# Designing a nanobody against KhpA

Our target is the RNA-binding protein KhpA from Bacillaceae, possibly just one domain of it.

Target sequence: MGQTIELVKTLVKALVEHPEEVHVTEQVQEREVRFRLTVHPEDIRHVIGRRGRTIQAIRTVVAAAMASPGMRIHLEVHQREGVEE

Starting nanobody, numbered sequentially along the chain: QVQLQESGGGLVQAGGSLRLSCATSTHLSKNMVIAWFRQAPGKEREFVAVLVLKGDLTDYANSVKNRFTISRDNAKNTVYLQMNSLKPEDTAVYYCAALDLNPKGPGGPPGPNWGQGTQVTVSS

Computed backbone of the complex, before any changes:
């Protein structure tokens, strides 16, 4: 569901100090969807949260939005790569 | 934890409007996300609209964009879904869900809390 990626972007942008640096890509396989989140390095902690609580909350909302039985949802958080500053 | 109650559904002719309400048992805190989903018979539940209370950020499924508007009233602890220009394909049970994006308690984040749903039927 392509609209789910926009939900992910919206949630992540609400949590970070540098929303313009947020990028999300989606990889769909047979029983799995992987969302690769790229954020400013200083924002990693804001997306993950204490003991991973925030990223798990995001996963829970995303799983509800997809409503696809048996589909595993993975959220991977990465820092922004190789950009000239 | 948070209890949710949807209301405002009913039967309406195509082109009409309805406003759904999602009343919460607690104050709407800035860390909350309130979302509307819908499920038609024989179909999977699908995302409709989301309100991220921090910053009042909204987003919509493409199928409802420019026709539906999500909003809130903090004094009433209620989130609304205004549905305009309704089509027969909008017929579904509509659910609201609430989640805290920055939970502070031990034991991890609570899962989304769901209401019982409210039926919207759009006749052609």
């Amino acid at each position: 569901m392509g609209q789910t990626i926009e939900l992910v972007k919206t949630l992540v942008k609400a949590l970070v100090e540098h929303p313009e640096e947020v990028h999300v890509t989606e990889q769909v396989q047979e029983r799995e969807v992987r969302f690769r989140l790229t954020v400013h390095p200083e924002d990693i902690r804001h997306v993950i949260g204490r003991r991973g609580r925030t990223i798990q909350a995001i996963r829970t909302v995303v799983a509800a939005a997809m409503a696809s039985p048996g589909m595993r949802i993975h959220l991977e958080v990465h820092q922004r790569e190789g950009v000239e500053e | 934890q948070v209890q949710l109650q949807e209301s405002g559904g009913g039967l309406v002719q195509a082109g009409g409007s309805l406003r759904l309400s999602c009343a919460t048992s607690t104050h709407l805190s800035k860390n909350m996300v309130i979302a509307w989903f819908r499920q038609a018979p024989g179909k999977e539940r699908e995302f409709v609209a989301v309100l991220v209370l921090k910053g009042d950020l909204t987003d919509y499924a493409n199928s409802v964009k420019n026709r539906f508007t999500i909003s809130r009233d903090n004094a009433k602890n209620t989130v609304y879904l205004q549905m305009n220009s309704l089509k027969p394909e909008d017929t579904a049970v509509y659910y609201c869900a609430a989640l805290d994006l920055n939970p502070k308690g031990p034991g991890g984040p609570p899962g989304p809390n769901w209401g019982q749903g409210t039926q919207v039927t759009v006749s052609s």

Every structure and binding effect we discuss is a model prediction, not an experimental finding.

## 1. Two positions in CDR2

We begin with Lys54Val + Asp59Asn, and predicted binding is essentially unchanged. The starting nanobody has no reliable placement on the target, but this variant does. Its Val54 rests against target Ala14, while Asn59 hydrogen-bonds to target Thr10 and the Glu6 backbone. The starting sequence remains our baseline.

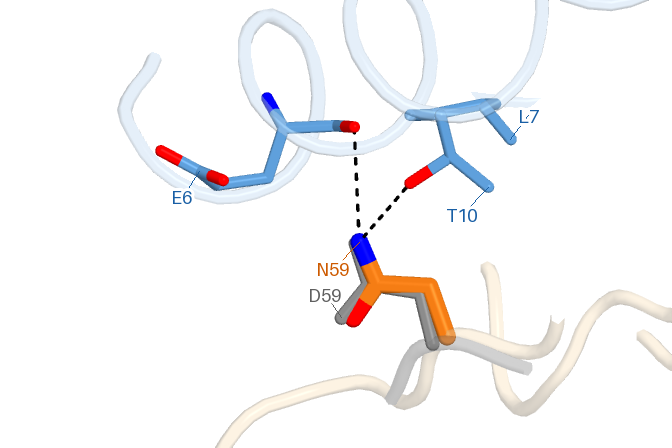
Asp59Asn with target Glu6, Leu7 and Thr10, showing the old side chain in gray, the new in orange and target residues in blue. These views use one predicted model apiece and draw its polar contacts as dashes; the text goes by what most predictions agree on, which may be fewer bonds.

## 2. CDR2 and CDR3

Val50Leu + Pro109Glu is predicted to be tolerated, without benefit. We lengthen a hydrophobic side chain and trade a rigid ring for an acid, yet the binding position remains uncertain. The baseline stays.

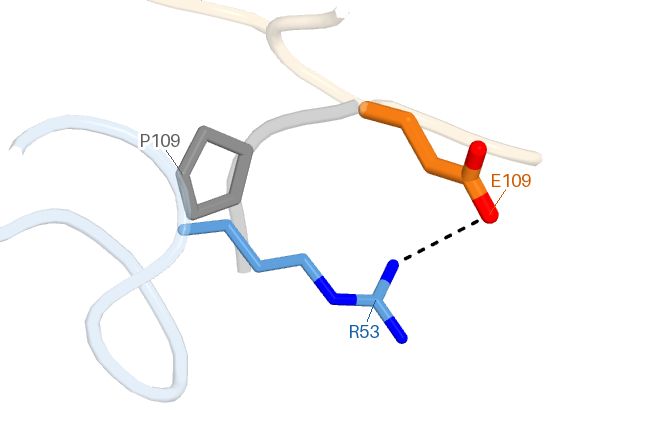
Pro109Glu with target Arg53, the old binder overlaid on the new pose.

## 3. CDR1 and CDR3

Val33Ala + Leu99Gly is predicted to bind worse, so we drop it. Both substitutions remove hydrophobic bulk, which may matter, but neither structure offers trustworthy contacts to explain the result.

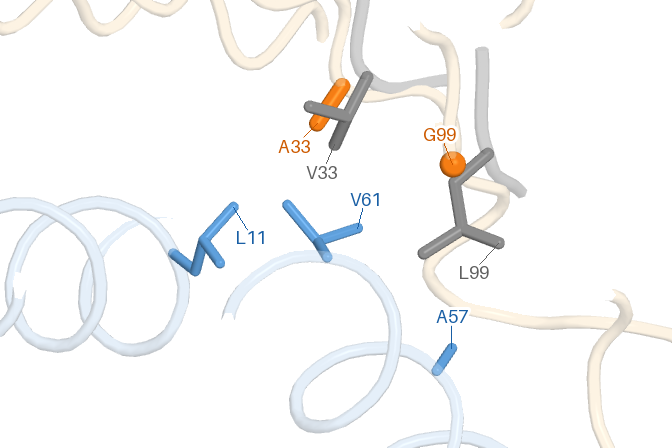
Leu99Gly and Val33Ala with target Leu11, Ala57 and Val61.

## 4. Positions 50 and 105

With Val50Met + Gly105Asp, predicted binding is about the same. A flexible hydrophobic side chain in CDR2 and an acid in CDR3 still leave the docking unresolved, and we keep neither.

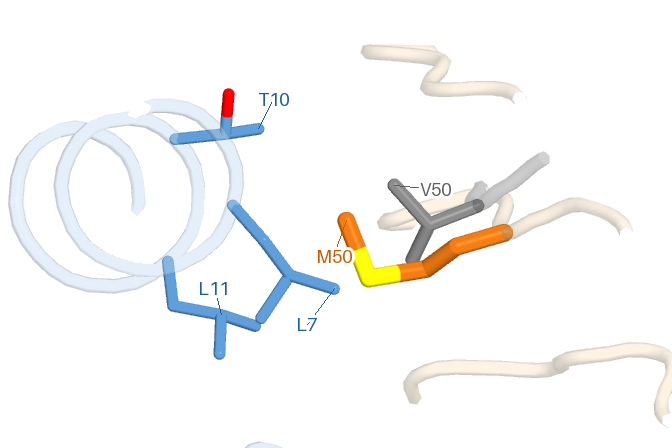
Val50Met with target Leu7, Thr10 and Leu11.

## 5. Positions 55 and 105

Gly55Lys + Gly105Asp brings a large predicted gain and becomes the baseline. The nanobody now has a defined placement. In CDR2, Lys55 lies against target Ala14 and hydrogen-bonds to the backbones of Lys13 and Val16, at a helix's end. Asp105 only grazes target Arg53.

Lysine's amine suits the exposed carbonyls found at helix ends. Since Gly105Asp brought no predicted gain alongside Val50Met, Lys55 is the likelier contributor, though we never see it introduced alone.

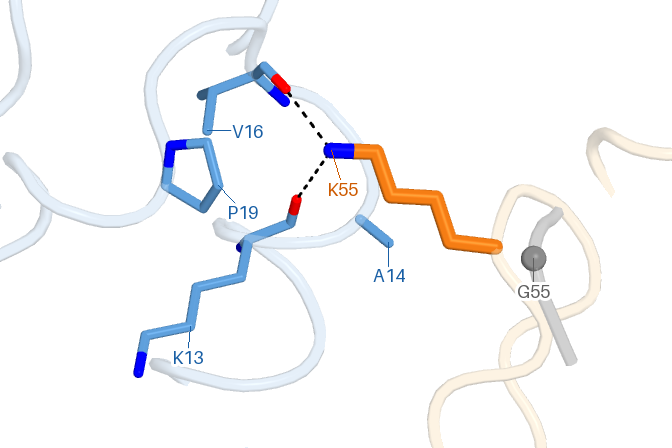
Gly55Lys with target Lys13, Ala14, Val16 and Pro19.

## 6. Positions 59 and 112

Predicted binding is weaker with Asp59Phe + Pro112Ser, and the baseline stands. Asp59 sits against target Glu6 and Thr10 and hydrogen-bonds to the Leu7 backbone. Phenylalanine covers target Gln3, Glu6 and Leu7, but its ring cannot supply that bond.

In CDR3, serine gives up proline's faint contact with target Thr60 and Ala64, and binder Pro110 replaces Leu99 against Thr60. Either substitution could be responsible.

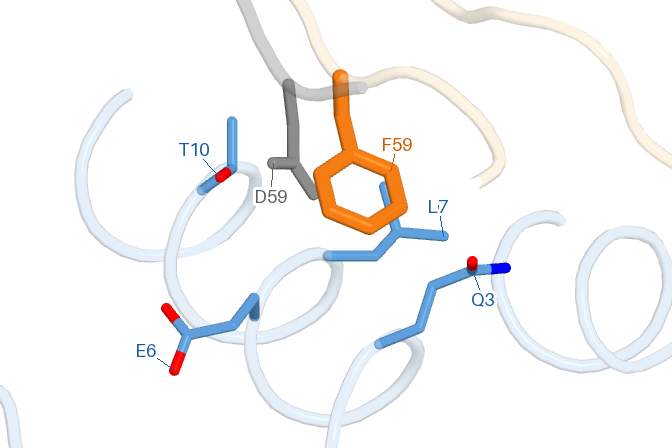
Asp59Phe with target Gln3, Glu6, Leu7 and Thr10.

## 7. Positions 55 and 103

Lys55Arg + Pro103Ser is predicted to be severely damaging, and we discard it. The baseline has Lys55 bonded to the target backbone and Pro103 against target Arg53; the variant cannot be placed reliably. Arginine's broader tip may fit poorly despite keeping the charge, or serine may loosen CDR3.

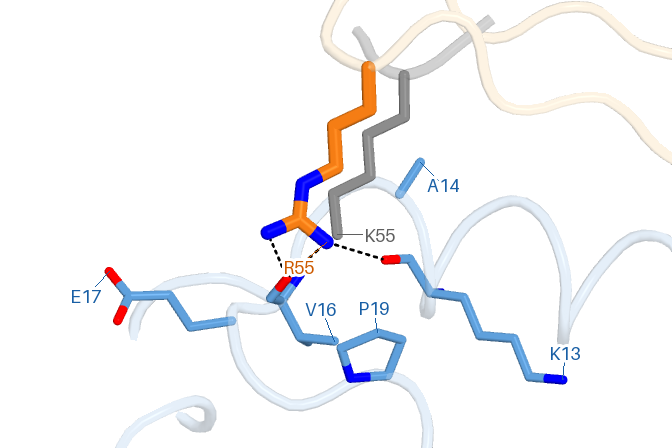
Lys55Arg with target Lys13, Ala14, Val16, Glu17 and Pro19.

## 8. Positions 54 and 102

Lys54Arg + Asn102Val is predicted to bind much better, and we carry both forward. Where Lys54 meets only target Leu15, Arg54 covers Ala14 too. In CDR3, Val102 adds a light touch on target Leu15 to asparagine's marginal contact with Thr54. Binder Lys104 loses its backbone hydrogen bond to target Arg53.

Better coverage around Ala14 and Leu15 may help, but these modest changes hardly explain the size of the effect.

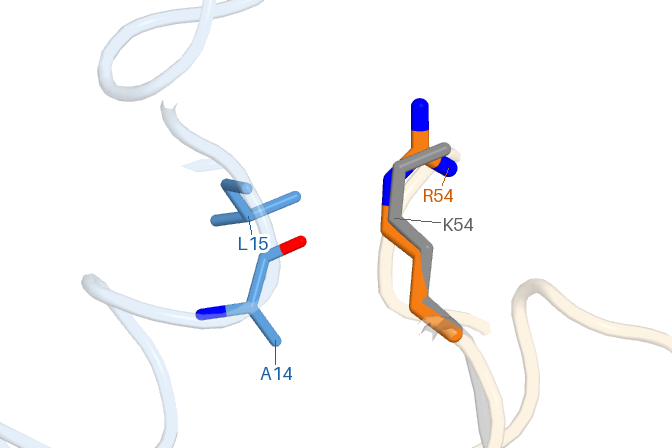
Lys54Arg with target Ala14 and Leu15.

## 9. Within CDR3

For Leu101Phe + Lys104Gln, predicted binding is sharply reduced, so we keep the baseline. Leu101 nestles against target Leu11 and Leu15, its backbone hydrogen-bonded to Thr54. Phenylalanine keeps Leu15 and reaches Ala57 and Ile58, but loses Leu11 and the bond. Gln104 gives up a slight contact with target Arg53.

Although binder Asp59 gains a hydrogen bond to target Thr10, Arg54 leaves target Ala14 and Leu15, and framework Phe47 leaves target Ala65. Perhaps the larger ring shifts the whole nanobody.

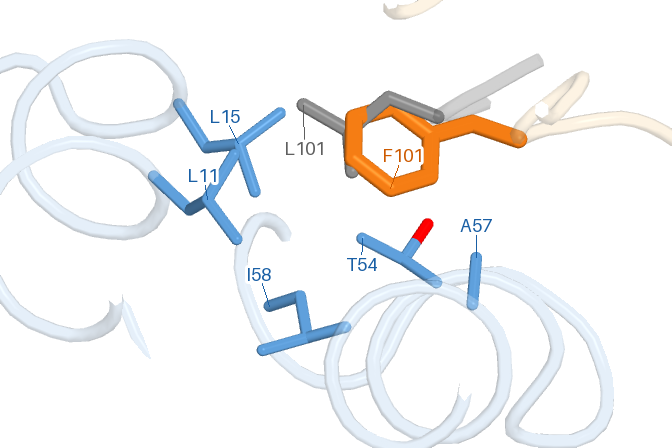
Leu101Phe with target Leu11, Leu15, Thr54, Ala57 and Ile58.

## 10. CDR1 and CDR2

Val33Ala + Val52Met gives a large predicted loss and is set aside. Alanine no longer reaches target Leu11. Methionine does, while retaining valine's contact with Ala14, yet binder Arg54 loses target Ala14 and Leu15, and Asp59 loses target Glu6. Moving hydrophobic bulk between neighbors apparently does not preserve the fit.

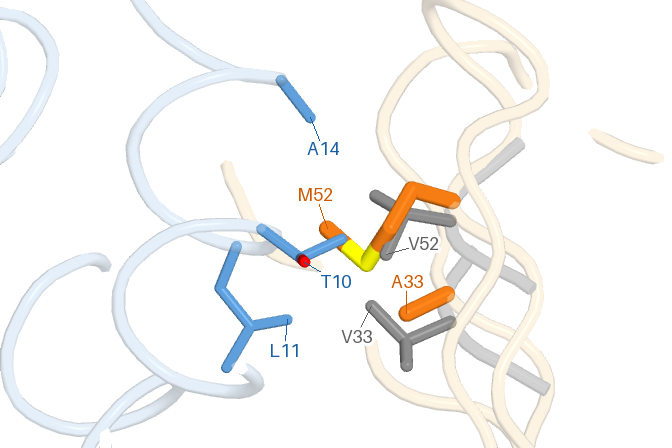
Val52Met and Val33Ala with target Thr10, Leu11 and Ala14.

## 11. Positions 58 and 109

Thr58Asn + Pro109Asp is predicted to bind far worse, and we keep neither. Position 58 only brushes target Thr10 before and after, and position 109 has no persistent contact, so direct contacts explain little.

Binder Lys104 regains its backbone bond to target Arg53, but Asp59 loses both target Glu6 and its bond to the Leu7 backbone. An indirect effect on loop shape is plausible.

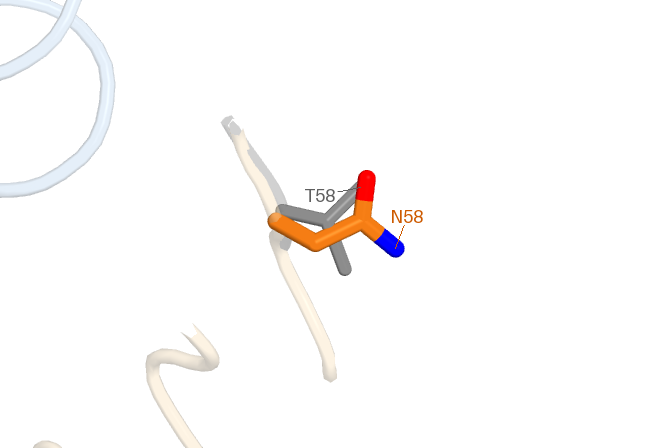
Thr58Asn, with no target residue close enough to draw.

## 12. Positions 59 and 103

With Asp59Pro + Pro103Leu, predicted binding is much weaker, and the baseline holds. Asp59's contacts along the target's first helix and Pro103's contact with target Arg53 give way to an uncertain placement. Proline cannot reproduce aspartate's side-chain bond, and moving a proline from CDR3 to CDR2 may distort both loops.

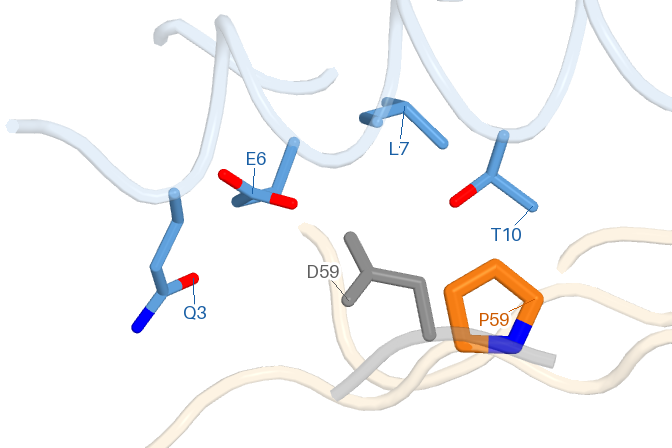
Asp59Pro with target Gln3, Glu6, Leu7 and Thr10.

## 13. Positions 101 and 105

Leu101Phe + Asp105Glu produces a steep predicted loss, so it is dropped. Phenylalanine again meets target Ala57 and Ile58, now losing Leu11, Leu15 and the Thr54 bond. Glu105 loses aspartate's faint contacts with target Arg50 and Arg53.

In CDR2, Leu57 slides from target Lys13 to Thr10, Arg54 leaves target Ala14, and Asp59 leaves target Glu6. Similar disruption with different partner substitutions suggests that phenylalanine is too bulky here.

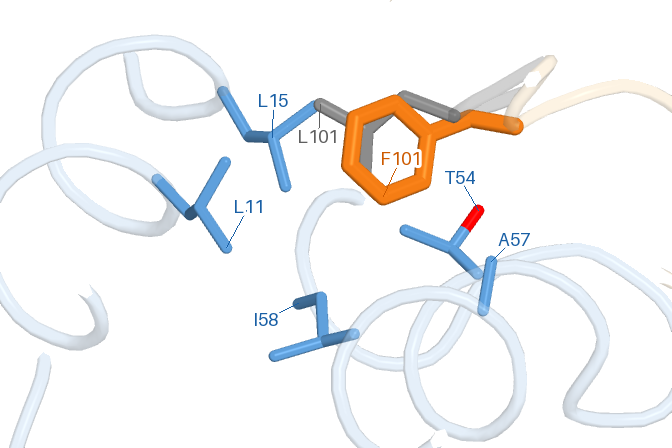
Leu101Phe with target Leu11, Leu15, Thr54, Ala57 and Ile58.

## 14. Neighbors in CDR2

Arg54Gly + Lys55Leu is predicted to be highly damaging and is not kept. In the baseline, these residues cover target Ala14 and Leu15 and bond to the Lys13 and Val16 backbones. The variant has no dependable docking position, plausibly because glycine offers no side chain and leucine no polar tip.

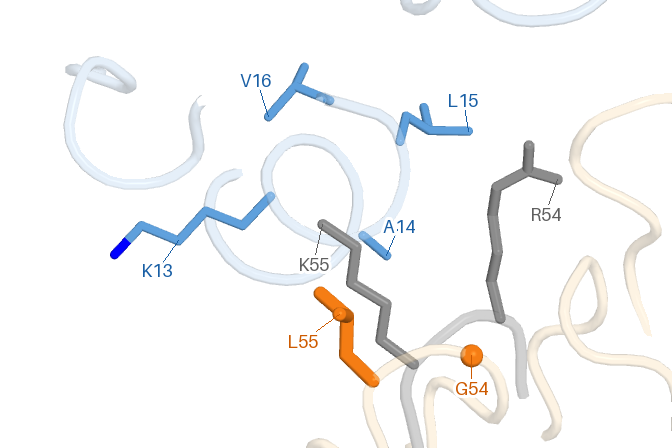
Lys55Leu and Arg54Gly with target Lys13, Ala14, Leu15 and Val16.

## 15. Late in CDR3

With Gly111Thr + Pro112Leu, predicted binding is improved, and we have a new baseline. Position 111 still only skims target Thr60, and Leu112 rests on it as proline does.

The visible change is next door: binder Pro110 now lies against target Gln56 and Ala57, its backbone hydrogen-bonded to Thr60. Together, the substitutions may reshape the loop to follow this helix.

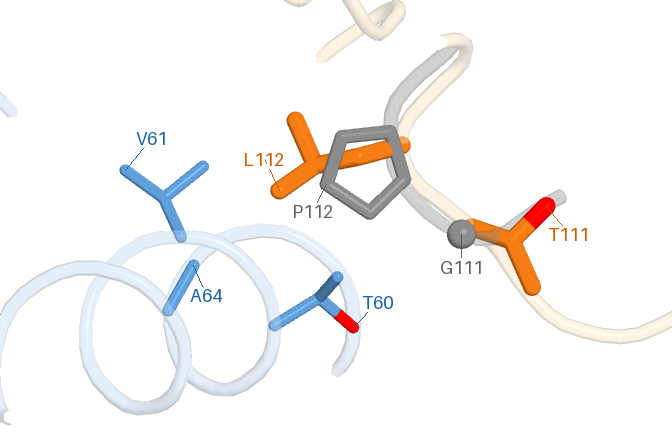
Pro112Leu and Gly111Thr with target Thr60, Val61 and Ala64.

## 16. Positions 50 and 57

Val50Ile + Leu57Asn leaves predicted binding essentially unchanged, so the baseline stays. Isoleucine keeps valine's contact with target Leu7. Asparagine trades leucine's packing against target Lys13 and Ala14 for a hydrogen bond to the Thr10 backbone.

Target Leu11 passes from binder Val33 to Leu101, and binder Arg54 loses a hydrogen bond to the target's Ala14 backbone. These exchanges seem to balance.

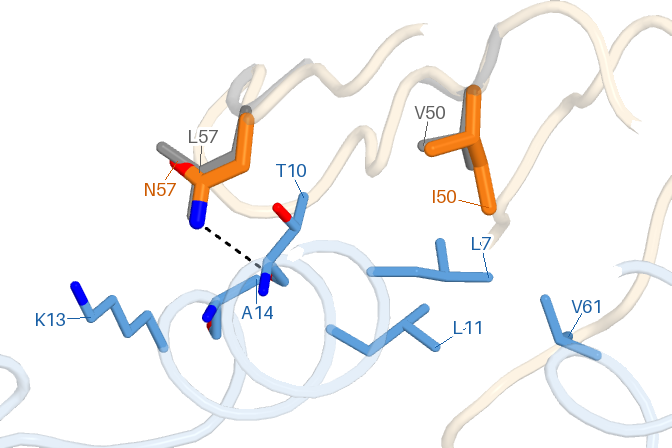
Leu57Asn and Val50Ile with target Leu7, Thr10, Leu11, Lys13, Ala14 and Val61.

## 17. Positions 106 and 112

Pro106Lys + Leu112Phe is predicted to be tolerated, with no clear advantage, and is not adopted. Position 106 stays marginal to target Arg53, while phenylalanine moves position 112 from target Thr60 to Val61 and Ala64.

Binder Asp105 gains a salt bridge to target Arg50, Lys104 a backbone bond to target Arg53, and Asn62 packing against target Gln3. Possibly offsetting these, binder Val33 and Phe47 lose target Leu11 and Leu7, respectively, and Arg54 loses its bond to target Ala14.

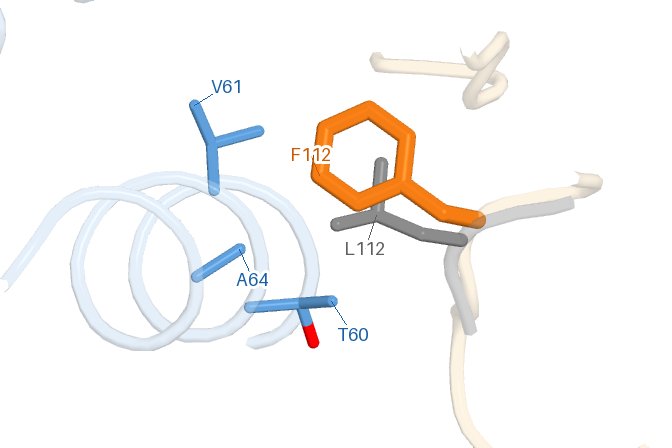
Leu112Phe with target Thr60, Val61 and Ala64.

## What this target wants

Our best design is variant 15, carrying Lys54Arg + Gly55Lys + Asn102Val + Gly105Asp + Gly111Thr + Pro112Leu. It is predicted to bind far better than the start, with a confidently modelled interface.

Final sequence: QVQLQESGGGLVQAGGSLRLSCATSTHLSKNMVIAWFRQAPGKEREFVAVLVLRKDLTDYANSVKNRFTISRDNAKNTVYLQMNSLKPEDTAVYYCAALDLVPKDPGGPPTLNWGQGTQVTVSS

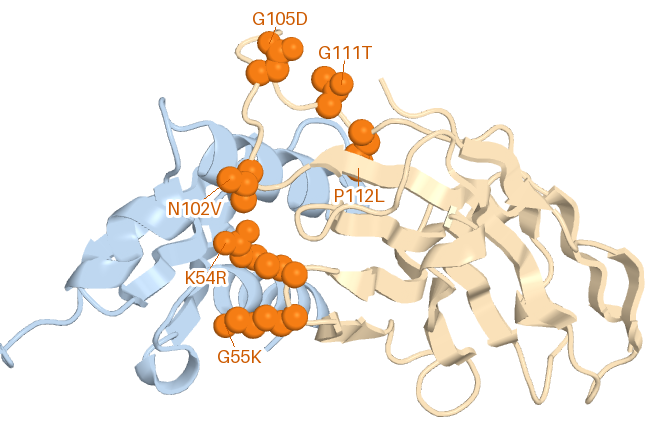
The final complex, with the target pale blue, the binder pale orange and side chains that differ from the start as orange spheres.

The predictions favor moderately sized hydrophobic side chains against the target's helices. Binder Val33, Val50 and Val52 meet target Leu11, Leu7 and Ala14, while Leu99 and Leu101 cover the patch formed by target Leu15, Ala57 and Val61. Framework Phe37 and Phe47 extend the interface to target Ala65.

Around that core, they favor side chains able to bond to the target backbone: Arg54 and Lys55 at the first helix's far end, and Asp59 near its beginning. In CDR3, they favor a loop that holds Pro103 against target Arg53 and Pro110 along target Gln56 to Thr60.

They argue against phenylalanine at binder position 101, alanine at 33, nonpolar residues at 59, and replacing Lys55 or Pro103, although each warning comes from paired substitutions. Positions 50, 57, 106 and 112 appear more forgiving.